Changing a minibinder against an Acinetobacter DUF5991 protein

The starting design was an 88-residue minibinder that laid its third and fourth helices across the strands and neighbouring loops of a DUF5991 domain-containing protein from Acinetobacter. All structures and binding effects described here were computed, not measured.

Target sequence, possibly one domain of the protein: MQAKNSSWYGNYSYYTSEELGTGNIATKEINLLLTSKKCQFSIAGFQVDNNYNCKAIESKKWLYIKDVKSGKLLGKIEFRKNKYYIYSDDVLDLNKNILYKNKL

Starting binder sequence: MSEELEKLLKEIEELIKNIKNEEDRDKFVKVAEKFIKIVMGDPRYKKFKRKYELALKQLKKAKSPKEIKDAAKSVRILFKAQIHEIQQ

Computed backbone of the complex, before any changes:
């Protein structure tokens, strides 16, 4: 666990949906659980089900989430104006990237 | 968000854990329709009506365990996404 600031700890969720051309709905869910002892990052949706043990690296308003196994950057989280924003290859609409922080 | 909507979301989360057949799907659809009926009474949610209709249509057509679980997951995710968007 690399993050040292307890203000980042929490259970985070991101949900998205988009209408496909033939009237079907495609959805995706991203979850991050971050505590002093755990970092778990998951992506679930149609055709996607990936789970990672992660480490979180804090740099000012940014939190970088990396796969422990490969070192790959899974995503980064920005805290600004009391909201959390996620940036990841799995988040295509950067105008709708608000990340919801749930209580543990 | 109202206490009734919170209750329905919790019920949806529980149903999806073991959803596998058309009987389970039909129970889920009934709860989802109650959720939709309530939110459609709120003008802020009316812009999502088409997405709700499409997601329910997908679920009502689902027959195999995989199809049912995938479609139910999409309904759950859609409800959460719309609530998040409105609460922002």

On helix 3, binder Arg50, Lys51, Leu54 and Gln58 met the target between Ser17 and Ile25. Helix 4 ran past target Tyr15, Thr27 and Glu29, and the binder's tail reached target Ile98 and Tyr100. Each candidate was made from, and compared with, the running best, initially this design.

When Lys51→Glu was applied to the binder, predicted binding fell sharply. The lysine had hydrogen-bonded to both the side chain and backbone of target Ser17 and rested against Ile25. Glutamate is shorter and cannot donate hydrogen bonds, which probably explains why no reliable bound arrangement emerged.

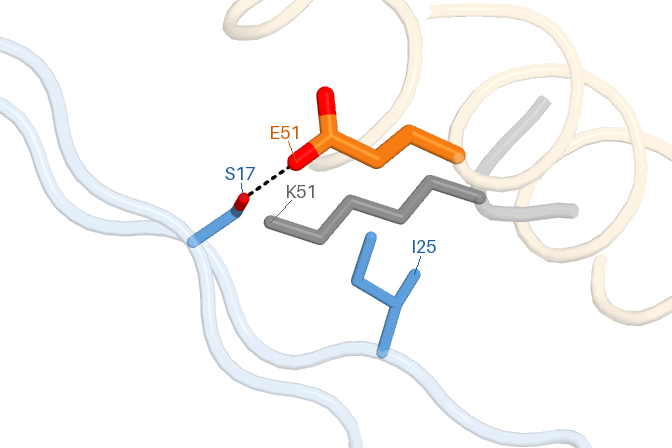
Lys51→Glu beside target Ser17 and Ile25, with the old side chain in gray, the new one in orange and target residues in blue. Each close-up shows one of several predicted models, with close polar atoms joined by dashes; the text counts only contacts that most of the models share.

For Arg50→Tyr + Gln58→Asn, the predicted outcome was a loss of affinity. Arg50 had formed a salt bridge with target Glu19, while Gln58 had touched Asn24 and hydrogen-bonded to the backbone of Ile25. The variant could not be placed with confidence, and this candidate alone could not separate the two changes.

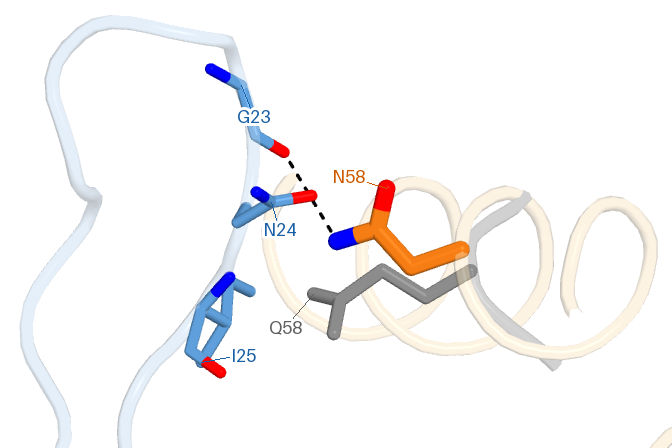
Gln58→Asn with target Gly23, Asn24 and Ile25.

Glu85→Gln made modelled binding little different. On helix 4, the glutamate had only grazed target Lys96, and the glutamine grazed Tyr100 instead. A charge so loosely engaged apparently contributed little.

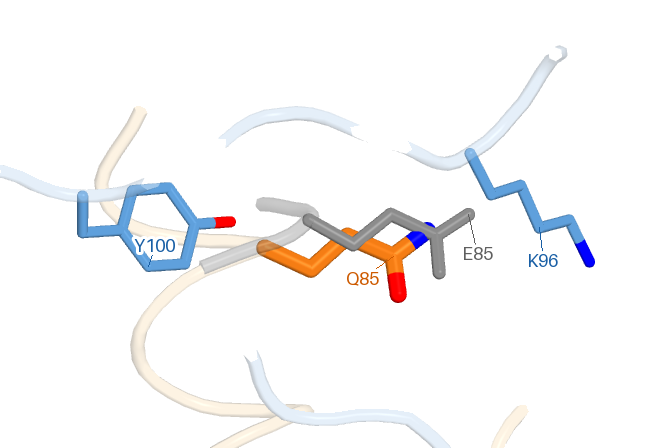
Glu85→Gln with target Lys96 and Tyr100.

Under Leu54→Met, the predicted interface became neither stronger nor weaker. Methionine kept leucine's contacts with target Glu19, Gly23 and Ile25 and added Asn24. The patch seemed to accept either hydrophobic side chain, and the extra contact brought no clear benefit.

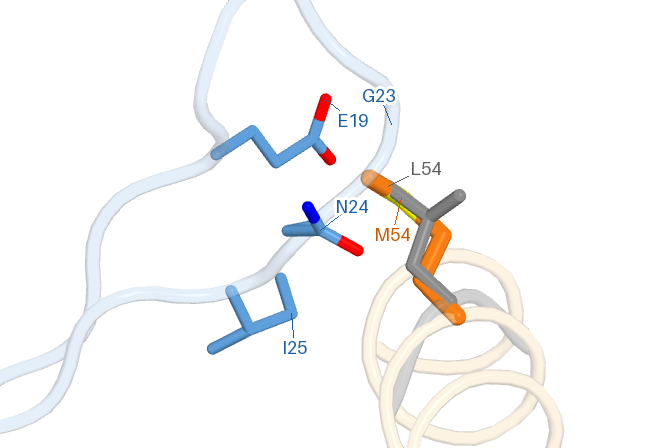
Leu54→Met with target Glu19, Gly23, Asn24 and Ile25.

Leu78→Tyr was expected to weaken the complex greatly. This helix 4 leucine had only brushed target Ser17 and Thr27, yet the tyrosine variant had no dependable docking position. Such light contacts do not explain the loss, though the larger ring may have crowded the interface or the binder's own helices.

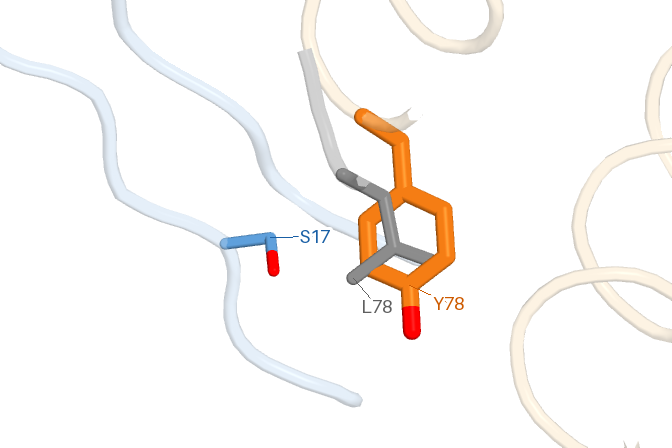
Leu78→Tyr with target Ser17.

With Gln58→Asn applied alone, predicted binding stayed about flat. The shorter amide traded the hydrogen bond to the backbone of target Ile25 for one to Asn24. This tolerance suggested that Arg50→Tyr, which removed the Glu19 salt bridge, had caused the earlier pair's loss, although it was never tried alone.

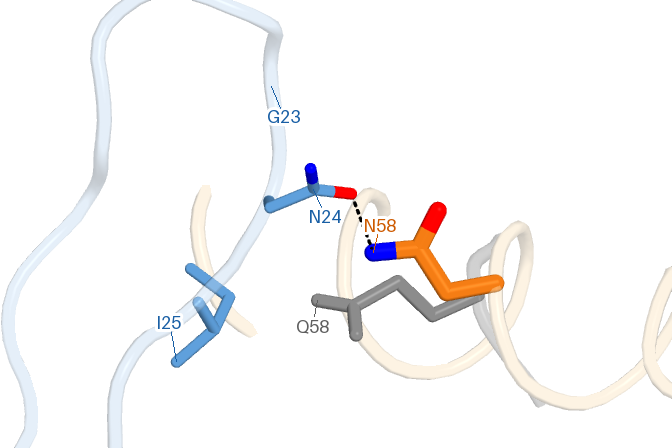
Gln58→Asn as a single change, with target Gly23, Asn24 and Ile25.

For Ile77→Glu, the prediction was a large loss of affinity. From helix 4, the isoleucine had nestled among target Tyr15, Thr27, Lys28 and Glu29. Glutamate gave no convincing complex, plausibly because it replaced a fitted hydrophobic group with a negative charge near Glu29.

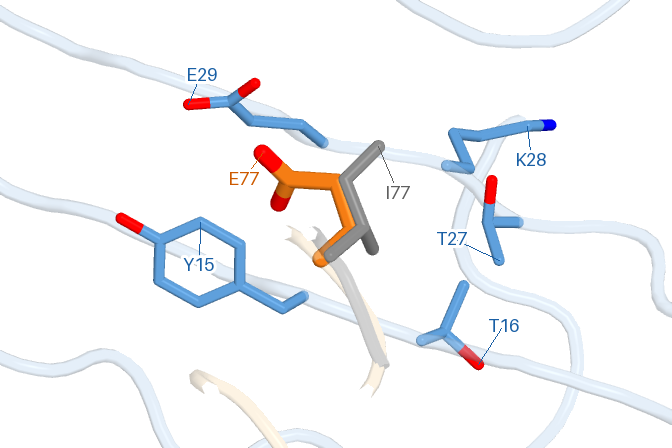
Ile77→Glu laid onto the earlier design's pose, with target Tyr15, Thr16, Thr27, Lys28 and Glu29.

Ile77→Phe made computed binding much weaker and left the binder's placement uncertain. Hydrophobic character was therefore not enough. A broad, flat ring probably did not fit the space isoleucine had filled between target Tyr15 and Thr27.

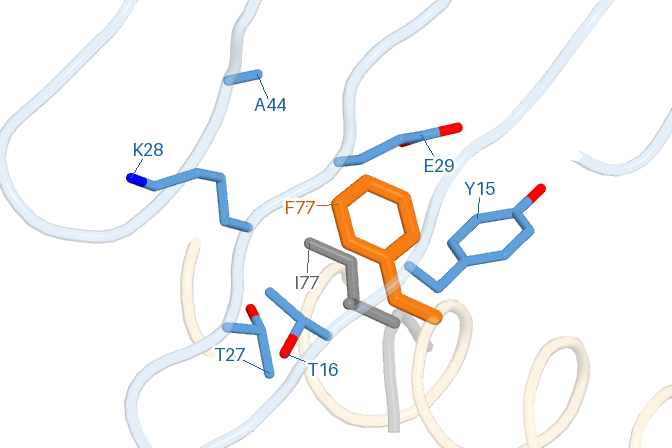
Ile77→Phe with target Tyr15, Thr16, Thr27, Lys28, Glu29 and Ala44.

Under Ile77→Leu, the modelled interface also became far weaker, again without a settled position. Leucine matches isoleucine in size but branches one carbon farther from the backbone. Together, the three replacements suggested that this spot on the target's strands selected for isoleucine's particular shape.

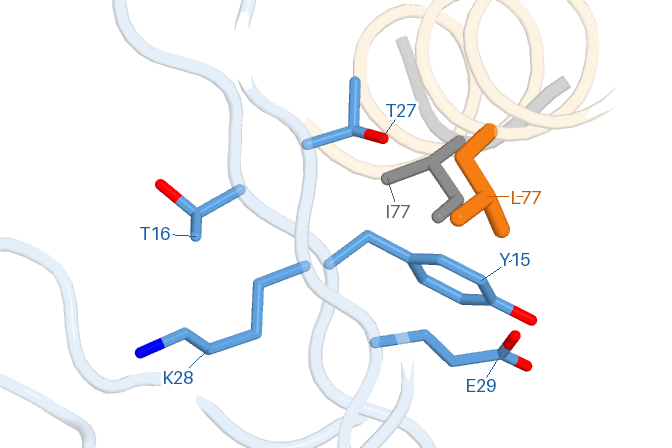
Ile77→Leu with target Tyr15, Thr16, Thr27, Lys28 and Glu29.

Lys80→Pro was expected to weaken the complex severely. The lysine had lain against target Tyr15, and no trustworthy arrangement was found with proline. Lacking a backbone amide hydrogen, proline may have distorted helix 4 and disturbed its other contacts too.

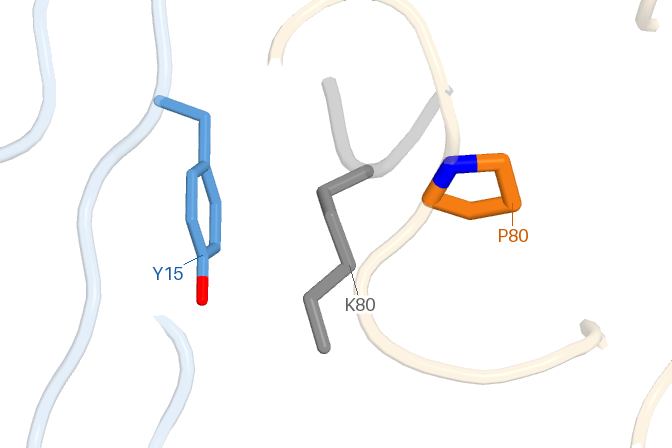
Lys80→Pro laid onto the earlier design's pose, with target Tyr15.

When Lys51→Tyr + Glu85→Asn was applied, predicted binding dropped steeply, and the variant could not be reliably positioned. Position 85 had been peripheral and had tolerated glutamine, so suspicion fell on position 51, where a rigid ring might not reproduce lysine's bonds to target Ser17. Neither change was isolated.

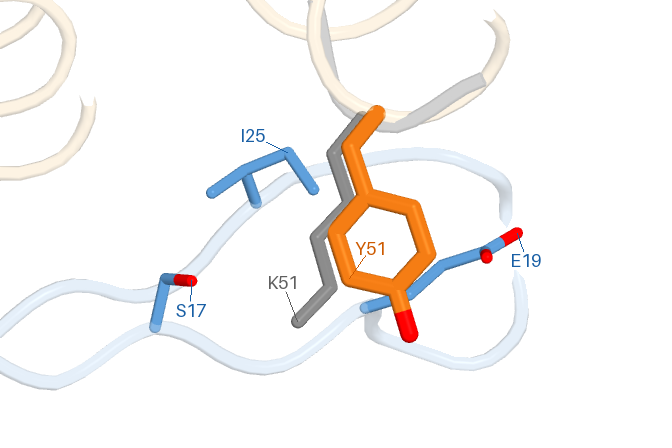
Lys51→Tyr laid onto the earlier design's pose, with target Ser17, Glu19 and Ile25.

For Gln87→Leu, the predicted outcome was essentially no change in affinity. Near the end of helix 4, glutamine had just reached target Tyr100, and leucine made no lasting contact. The added hydrophobic surface apparently found nothing to cover. The starting design remained the running best.

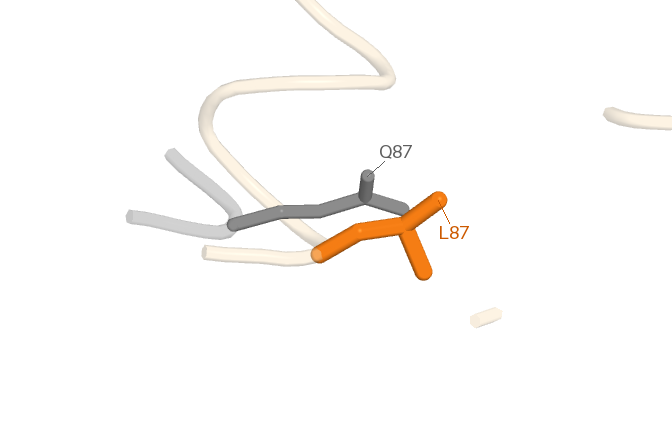
Gln87→Leu with the old binder laid onto the new pose and no target residue close enough to draw.

Lys73→Arg made predicted binding stronger and was carried into the running best. The lysine on helix 4 had no persistent target contact, whereas arginine lightly touched Ala44, Gly45 and Asp49. Its longer reach and broad charged tip may have suited this acidic edge, but such faint contacts only partly explain the gain.

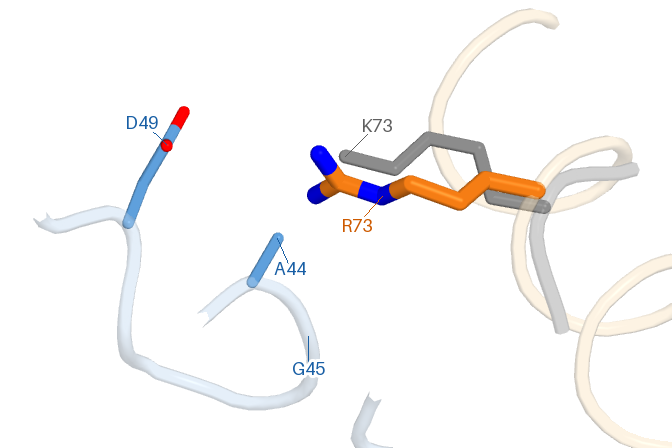
Lys73→Arg with target Ala44, Gly45 and Asp49.

Under Ala55→Arg + Arg73→Gln, the computed interface became much weaker, with no dependable bound arrangement. Ala55 on helix 3 had skimmed target Ile25, where arginine may have been too bulky. Glutamine also removed the newly gained arginine near target Asp49, so the blame could not be divided.

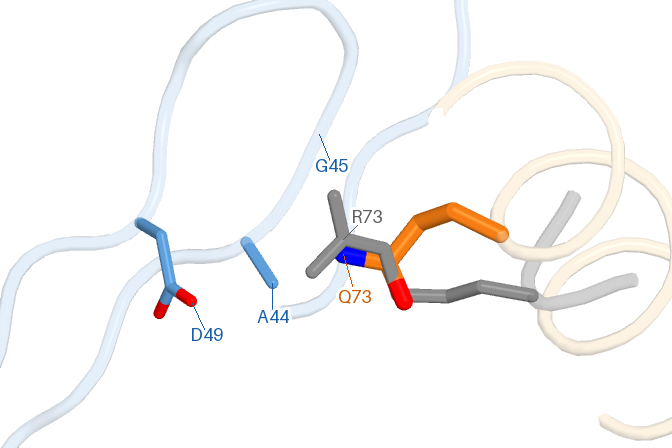
Arg73→Gln with target Ala44, Gly45 and Asp49.

Ala81→Asp was expected to strengthen the complex, and it joined Arg73 in the running best. Alanine on helix 4 had contacted only target Tyr15. Aspartate kept that contact, added Thr16 and hydrogen-bonded to the side chain and backbone of Ser17. Its short carboxylate seemed well placed to accept hydrogen bonds from this strand.

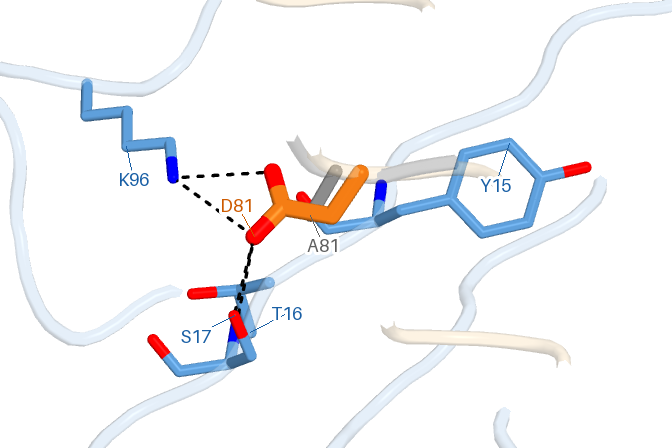
Ala81→Asp with target Tyr15, Thr16, Ser17 and Lys96.

When Leu54→Tyr + Lys80→Tyr was applied, predicted binding went up, and both changes were kept. Tyr54 gave up leucine's contacts with target Glu19 and Gly23, lay against Asn24 and Ile25, and hydrogen-bonded to Asn24. Tyr80 rested on target Tyr15, as lysine had, now with an aromatic surface.

Elsewhere, binder Arg50 gained a hydrogen bond to the backbone of target Gly23, binder Leu78 settled against target Thr27, and binder Gln58 lost its bond to target Ile25. The benefit could have come from either tyrosine or from this wider adjustment.

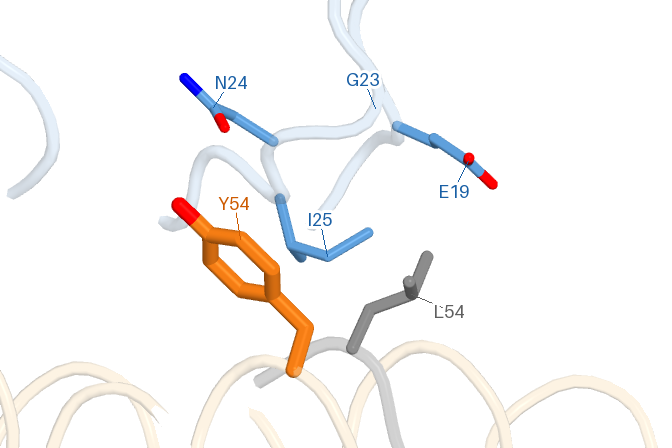
Leu54→Tyr with target Glu19, Gly23, Asn24 and Ile25.

For Lys51→Glu, now made in this running best, the prediction was again a large loss of affinity. Lysine had still been bonded to target Ser17 and in contact with Ile25, and glutamate left no credible complex. The accumulated changes did not compensate, and a negative charge near target Glu19 and binder Asp81 may have added repulsion.

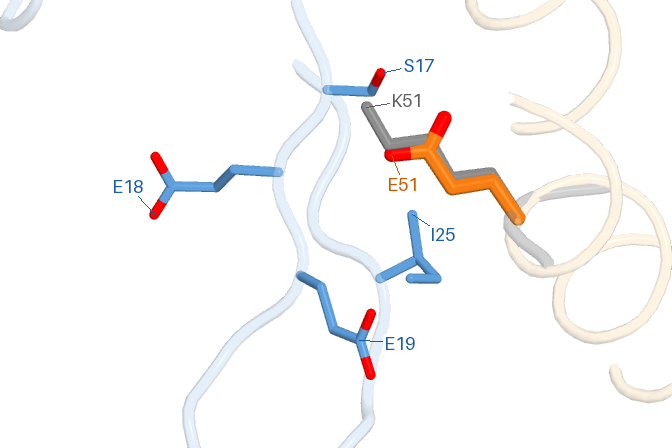
Lys51→Glu laid onto the earlier design's pose, with target Ser17, Glu18, Glu19 and Ile25.

The best design overall carried Leu54→Tyr + Lys73→Arg + Lys80→Tyr + Ala81→Asp and was predicted to bind far better than the start. In its confidently modelled interface, Arg73 lay against target Ala44, and Asp81 also formed a salt bridge with target Lys96.

Final binder sequence: MSEELEKLLKEIEELIKNIKNEEDRDKFVKVAEKFIKIVMGDPRYKKFKRKYEYALKQLKKAKSPKEIKDAARSVRILFYDQIHEIQQ

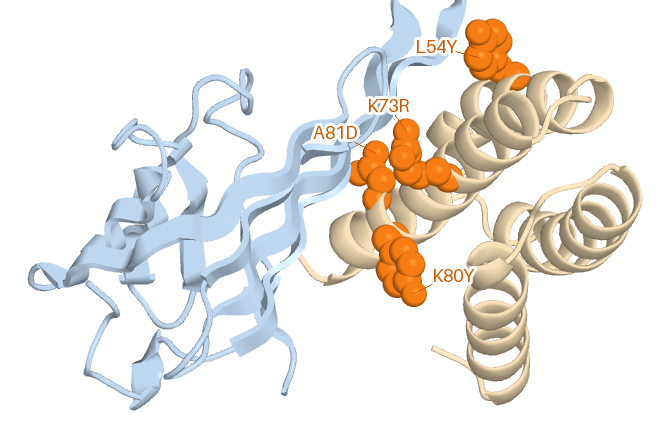
The whole final complex, with the target in pale blue, the binder in pale orange and side chains that differ from the start as orange spheres.

For this target, the predictions favor isoleucine at binder position 77, fitted among target Tyr15, Thr27, Lys28 and Glu29, and hydrogen bonds to target Ser17 from both Lys51 and Asp81. They favor arginine at 73 beside target Ala44 and, as a pair, tyrosines at 54 and 80 against target Asn24, Ile25 and Tyr15. Arg50 facing target Glu19 appears worth keeping. Binder Ser74, Arg76 and His84 met target Thr27, Glu29 and Tyr100 respectively, but were never varied.

Positions 58, 85 and 87 tolerated the single changes tried. The predictions argue against replacing Lys51 or Ile77, even with leucine at 77, and against tyrosine at 78 or proline at 80. Arginine at 55 and glutamine at 73 were disfavored in combination.